Student: The target is the toxin component of a Fic family toxin-antitoxin system from Streptomyces, or possibly one domain of it.

Target sequence: MELPQLLTVAETLPRDPQIDDLGILTAACDRAFAVALEREVYPTLRYKAAALLEQLARHDALEHSNLQFAWLAVCEFARLNGYRLDAEPKDARDLVVGIRAYEVDVRDAARAISSWWEPVG

Starting minibinder, 63 residues: PPRFRISFAELKDIIERIMEGARRGEPARISTAEPLTEFEAEQIRAWAESQGLRRYVEFERPQ

Predicted starting complex, target first:
Amino acid sequence: MELPQLLTVAETLPRDPQIDDLGILTAACDRAFAVALEREVYPTLRYKAAALLEQLARHDALEHSNLQFAWLAVCEFARLNGYRLDAEPKDARDLVVGIRAYEVDVRDAARAISSWWEPVG
Amino acid sequence: PPRFRISFAELKDIIERIMEGARRGEPARISTAEPLTEFEAEQIRAWAESQGLRRYVEFERPQ
């Protein structure tokens, strides 16, 4: 997922939140595809999705609706890669709230995302 | 008030023009209906720097 695709997700948000920090959006994209010592830091799509979700849930890039934005961004990331997240809305909300509260780390998030990760088609 | 005044659509267009300019080896000449604030311009420059695209960003001034 690149920055223009993330901005397209932000356009869908109700009440038109404004950007507070473009750098947070940039960092989220860069983190998901980070490489260290010539190896991907997040080696699977589901771990990349978890990293993206964690970054956007814990850092307010937008004036408001950051948690909804974080979830929609991960849904779009999955869609762009041929998958969907089959999560009940309450379970999705609980995950994102838990991440923001530092109760759920990236590994826990990846496990939850993996349980919902379904191929389209 | 929000520090970004431009819409998501305008910002996306600016970003895409810079990326396209880089593919062509030519700076993107960024012009908007109203001048970008210093904050907006700095944020876009910082993004471009982080992507190695700084030299492809030119902001046009109002005439």

Where does the binder sit?

Tutor: On a helical surface including target Leu3, Pro4, Leu7, Glu11 and Leu22, beside a loop carrying Gln18 and Ile19. Every structure here is modelled, and effects on binding are predicted from those models, not measured.

Student: Binder loop residue Ile6 only grazes target Gln18. What happens to affinity with I6L?

Tutor: Predicted affinity rises sharply, and this becomes the parent sequence. Leu6 has no lasting target contact, and binder Phe4 loses target Leu22, so the contacts don't explain the gain.

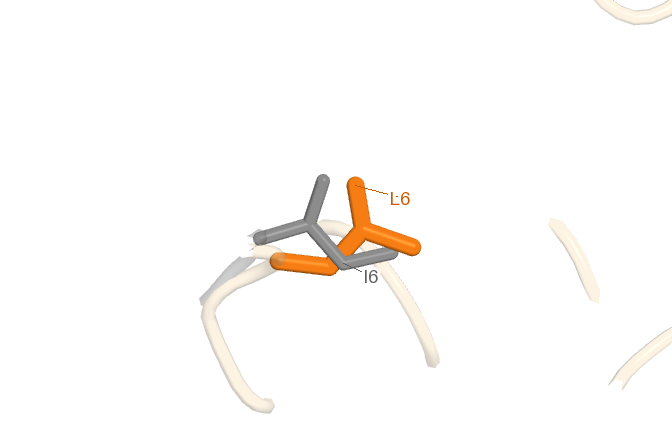
I6L, with no target residue near enough to draw; close-ups show old side chains gray, new ones orange and target residues blue. These views use one predicted model apiece and draw its polar contacts as dashes; the discussion ignores those that don't recur across predictions.

Student: Binder Phe8, in helix 1, rests against target Ala10, Glu11, Pro17, Ile19 and Leu62. Is F8P good or bad for binding?

Tutor: Very bad, by prediction. Of those partners, Pro8 keeps only Ala10 and Glu11. Losing the large ring probably costs packing that nothing in this mutant makes up for.

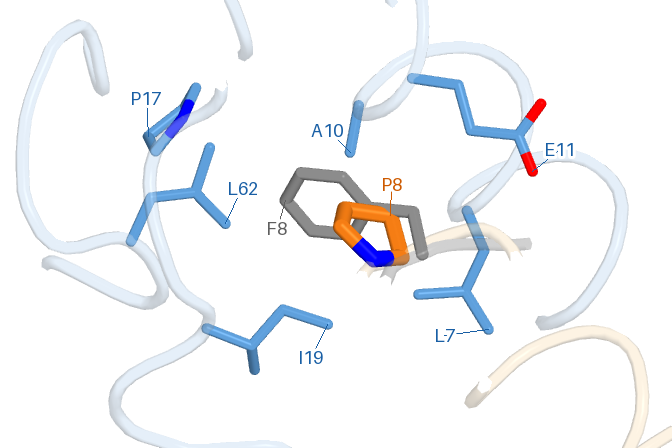
F8P beside target Ala10, Glu11, Pro17, Ile19 and Leu62.

Student: Binder loop residue Phe4 touches target Ile19. Would F4S+F8Y lose grip?

Tutor: Yes, its modelled grip loosens greatly. Ser4 merely brushes target Gln18, while Tyr8 hydrogen-bonds to the target's Pro17 backbone and trades Leu62 for Leu7. Binder Arg3 gains a salt bridge and Lys12 loses one. Reduced hydrophobic packing may be responsible, through either mutation.

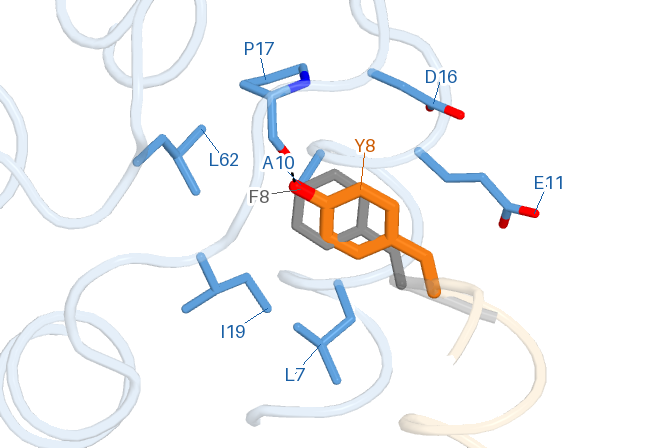
F8Y among target Leu7, Ala10, Glu11, Pro17, Ile19 and Leu62.

Student: In helix 1, binder Ala9 grazes target Glu11, and binder Glu16 meets target Pro4. Suppose F4D+F8Y+A9G+E16R were present. Would the binder be poorer?

Tutor: Yes, a much poorer one is predicted, with no reliable placement on the target. Charge at a hydrophobic contact or glycine in a helix could contribute.

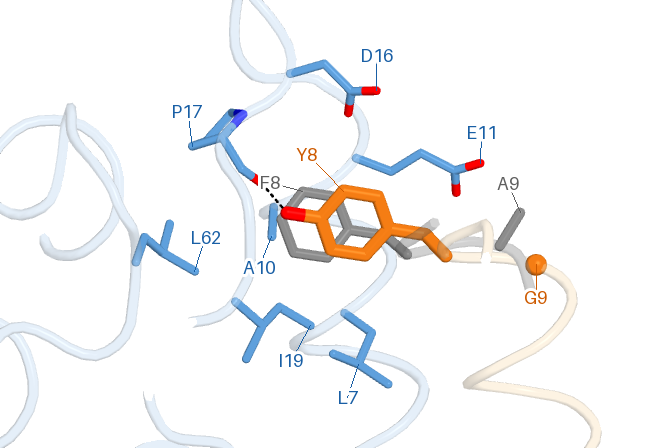
F8Y and A9G near target Leu7, Ala10, Glu11 and Ile19.

Student: Binder Met19, in helix 1, leans on target Pro4, while binder loop residue Pro35 has no stable contact. Might M19E+P35G bind more poorly?

Tutor: Yes, poorer binding is expected. Glu19 hardly reaches Pro4, and Gly35 gains no partner. Lost nonpolar packing or a floppier loop could explain it.

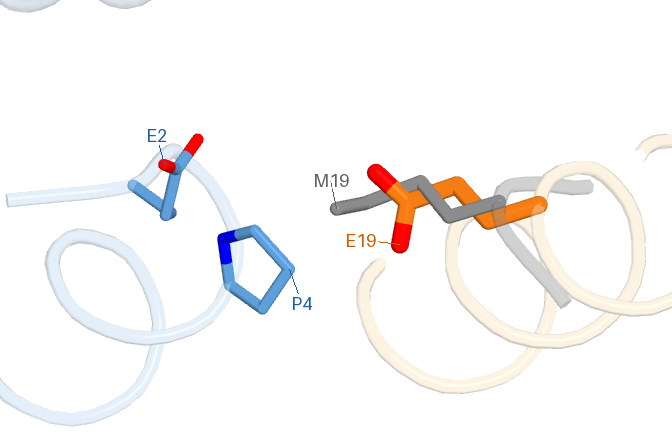
M19E near target Glu2 and Pro4.

Student: Binder Trp47, in helix 2, lies against target Leu3 and Thr26. What does W47Y do to affinity?

Tutor: Predicted affinity holds steady, and the parent sequence stays. Tyr47 reaches both residues, so a smaller aromatic ring seems sufficient.

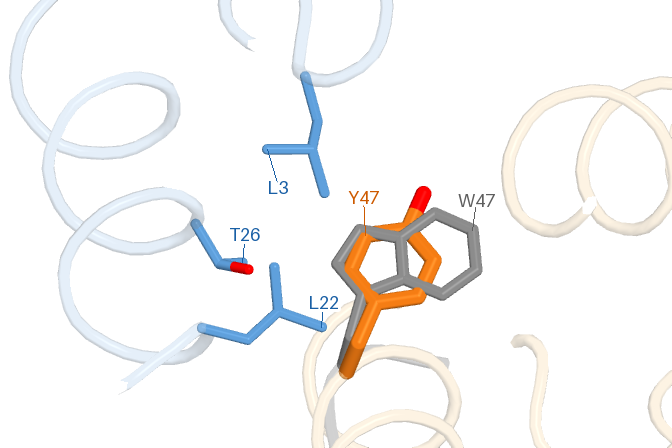
W47Y beside target Leu3, Leu22 and Thr26.

Student: Binder loop residue Pro2 skims target Gln18. Binder Gln43, in helix 2, touches target Leu22 and hydrogen-bonds to its backbone. Good or bad: P2L+Q43H?

Tutor: Very bad in the model. Leu2 has no settled contact, and His43 keeps the packing but loses the hydrogen bond. The rigid ring may not place a donor as glutamine does, though Leu2 could also matter.

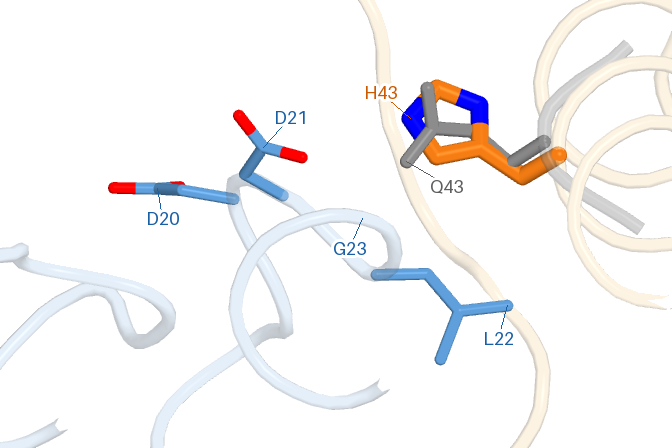
Q43H near target Asp20, Asp21, Leu22 and Gly23.

Student: Binder Lys12, in helix 1, lies along target Pro4 and Leu7, hydrogen-bonds to Thr8 and forms a salt bridge with Glu11. Binder loop residue Arg5 grazes target Gln18. Would F4Y+R5Q+K12I+W47L lose grip?

Tutor: Yes, its predicted grip loosens greatly, and no dependable bound arrangement emerges. Isoleucine cannot make lysine's polar bonds, but any of the four mutations could contribute.

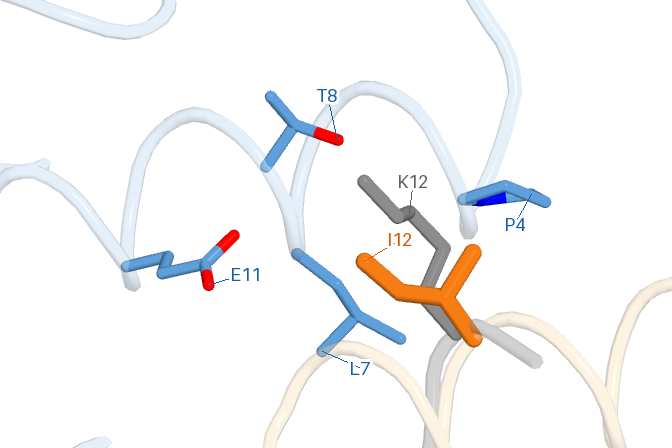
K12I beside target Pro4, Leu7, Thr8 and Glu11.

Student: Binder Ile44, in helix 2, just reaches target Leu22. Suppose it changed along with Arg5, as R5Y+I44W. A poorer binder?

Tutor: Yes, far poorer by prediction. Its placement is too uncertain for contacts to explain why, although bulky tryptophan might crowd its neighbours.

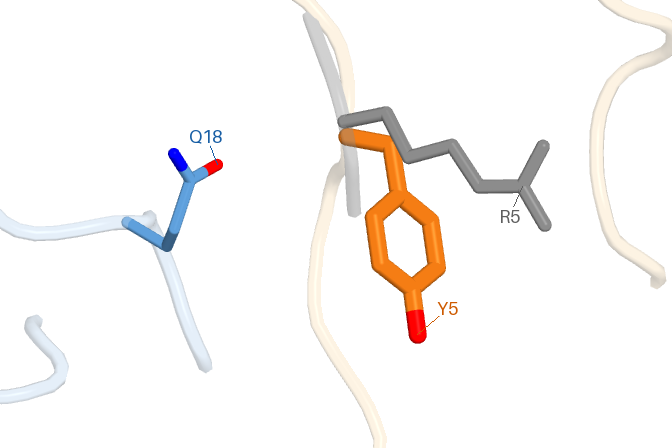
R5Y near target Gln18.

Student: Binder Ile15, in helix 1, covers target Leu3 and Pro4. Might F8Y+I15L bind more poorly?

Tutor: Yes, much poorer binding is expected. Leu15 loses Pro4, and Tyr8 again bonds to the target's Pro17 backbone while giving up Leu62. Its hydroxyl may suit this largely nonpolar patch badly, but Tyr8 is not isolated here.

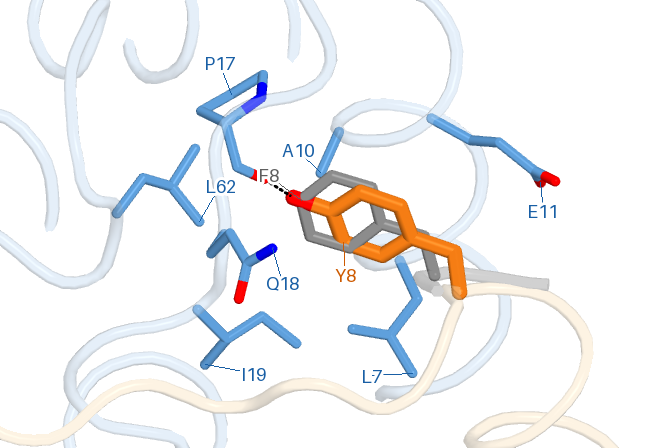
F8Y among target Leu7, Ala10, Glu11, Pro17, Ile19 and Leu62.

Student: Binder Leu11 sits against target Leu7 and Leu22. What happens to affinity with A9Q+L11M+K12R+E16L, all in helix 1?

Tutor: Computed affinity falls steeply. Gln9 and Leu16 keep the old contacts, and Met11 adds target Ile19. Arg12 stays positive but loses the bonds to target Thr8 and Glu11, one plausible cause.

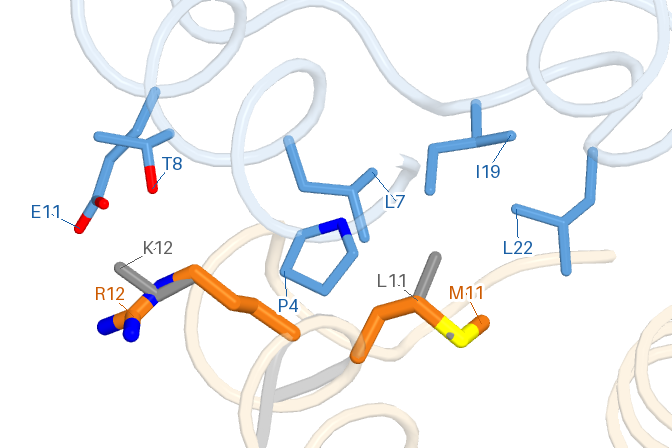
K12R and L11M near target Pro4, Leu7, Thr8, Glu11, Ile19 and Leu22.

Student: And K12L alone, replacing the lysine that makes those bonds: good or bad?

Tutor: Predicted to be very bad. Leu12 still covers target Pro4 and Leu7 but makes neither bond. Binder Glu16 also leaves target Pro4, and binder Gln51 loses its hydrogen bond to target Asp30. Packing alone apparently cannot replace lysine.

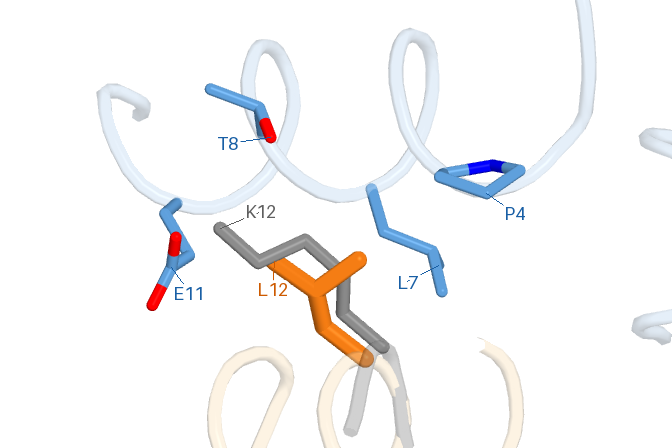
K12L beside target Pro4, Leu7, Thr8 and Glu11.

Student: Binder Arg3 and Pro27, in loops, and Val57, in strand 2, lack steady target contacts, unlike Phe8. Would R3H+F8P+P27I+V57L lose grip?

Tutor: No, its modelled grip tightens, making it the parent sequence. His3 touches and hydrogen-bonds to target Gln18, and Pro8 meets target Ala10, Glu11 and Ile19. Binder Phe4 gains a backbone-to-backbone hydrogen bond with Ile19, and both Phe4 and Trp47 reach target Leu22. Ile27 and Leu57 stay off the interface, and binder Lys12 loses its salt bridge. A better-seated binder loop may offset the proline that hurts on its own.

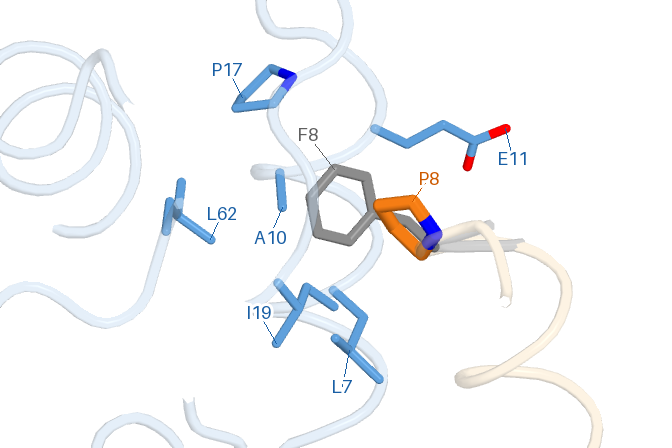
F8P beside target Ala10, Glu11, Pro17, Ile19 and Leu62.

Student: Binder Trp47 now touches target Leu3, Leu22 and Thr26. Suppose W47Y were present here. Would binding suffer?

Tutor: No, it is predicted to be about as good, so the parent sequence stands. Tyr47 keeps all three partners, suggesting again that either ring fits.

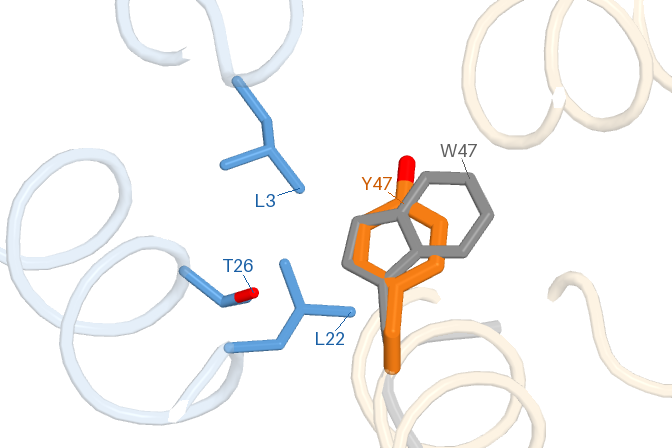
W47Y beside target Leu3, Leu22 and Thr26.

Student: Binder Leu57 has no regular target partner. Might the reversal L57V bind more poorly?

Tutor: Yes, far poorer binding is expected. Val57 has no partner either, but binder His3 stops packing against target Gln18. Leu57 therefore matters in this background, perhaps by supporting the fold that positions the loop.

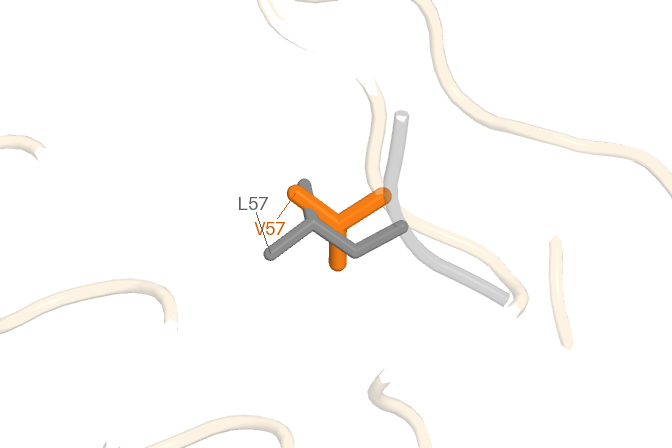
L57V, with no target residue near enough to draw.

Student: Binder Glu42, in helix 2, makes no lasting target contact. What happens to affinity with E42R+W47Y?

Tutor: Predicted affinity rises, and both mutations enter the parent sequence. Tyr47 keeps the same partners and is neutral alone, which points to Arg42. That residue has no steady contact, but its charge might suit the acidic target from a distance.

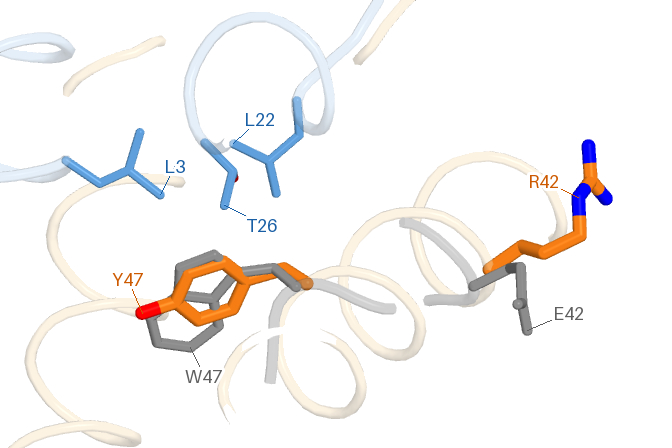
W47Y and E42R with target Leu3, Leu22 and Thr26.

Student: Binder Pro1, at the chain's start, and Ala22, in helix 1, also lack stable contacts. Good or bad: P1G+A22G?

Tutor: Good, by prediction, and it becomes the parent sequence. Neither glycine engages the target, and binder Lys12 loses its hydrogen bond to target Thr8, so the contacts leave this gain unexplained.

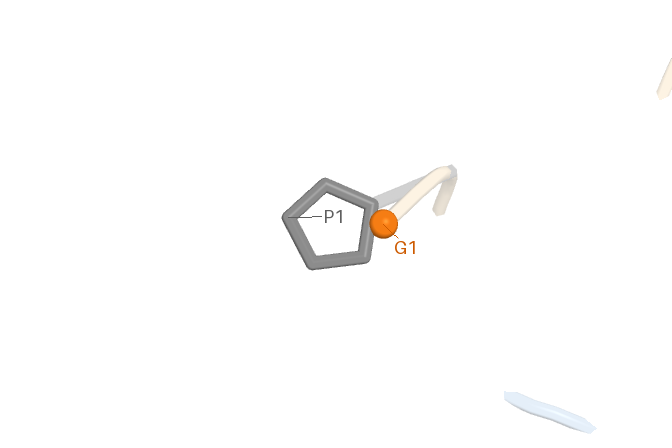
P1G, with no target residue near enough to draw.

Student: Binder Phe4 holds the backbone of target Ile19 and nestles against Ile19 and Leu22, while binder Ala9 rests on target Glu11. Would F4Y+A9E lose grip?

Tutor: Yes, its predicted grip loosens greatly, with no trustworthy placement. Glu9 might repel target Glu11, or the added hydroxyl might disturb the loop's packing.

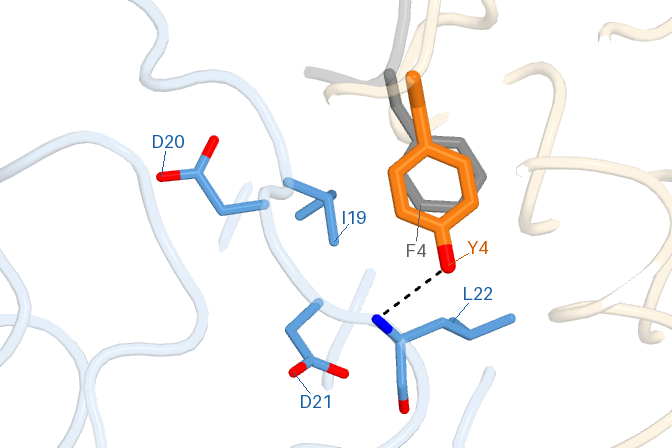
F4Y near target Ile19, Asp20, Asp21 and Leu22.

Student: Which design is best overall?

Tutor: The one carrying P1G+R3H+I6L+F8P+A22G+P27I+E42R+W47Y+V57L. It has a confidently modelled interface and is predicted to bind far better than the start.

Its sequence: GPHFRLSPAELKDIIERIMEGGRRGEIARISTAEPLTEFEARQIRAYAESQGLRRYLEFERPQ

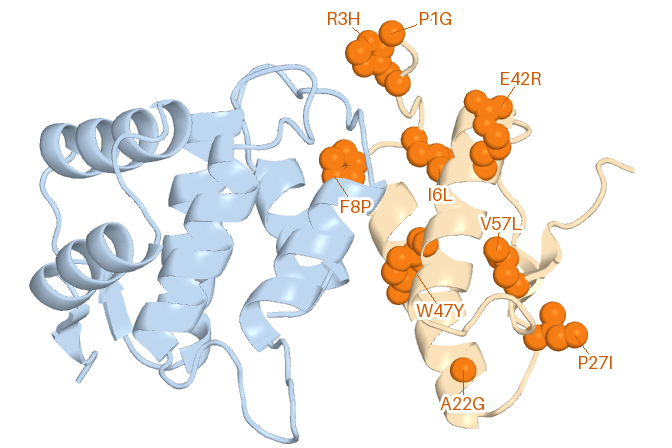
The final complex, with the target pale blue, the binder pale orange and side chains differing from the start as orange spheres.

Student: What does this target want from a binder?

Tutor: The predictions favor a binder loop lying along target Gln18 and Ile19, with His3 beside Phe4, which supplies a nonpolar ring and a backbone hydrogen bond. On helix 1, they favor hydrophobic Leu11, Ile15 and Met19 over target Leu3, Pro4, Leu7 and Leu22, plus lysine at 12, although its polar bonds are absent from the final model. Helix 2 presents an aromatic ring at 47, with Gln43 and Gln51 hydrogen-bonding to the target's Leu22 backbone and Asp30.

Away from direct contact, they favor binder Leu6, Leu57 and probably Arg42. Pro8 fares well only with its accompanying mutations. They discourage replacing binder Lys12, and also replacing Phe4 or Gln43 or introducing Tyr8, though those three warnings rest on combined mutations.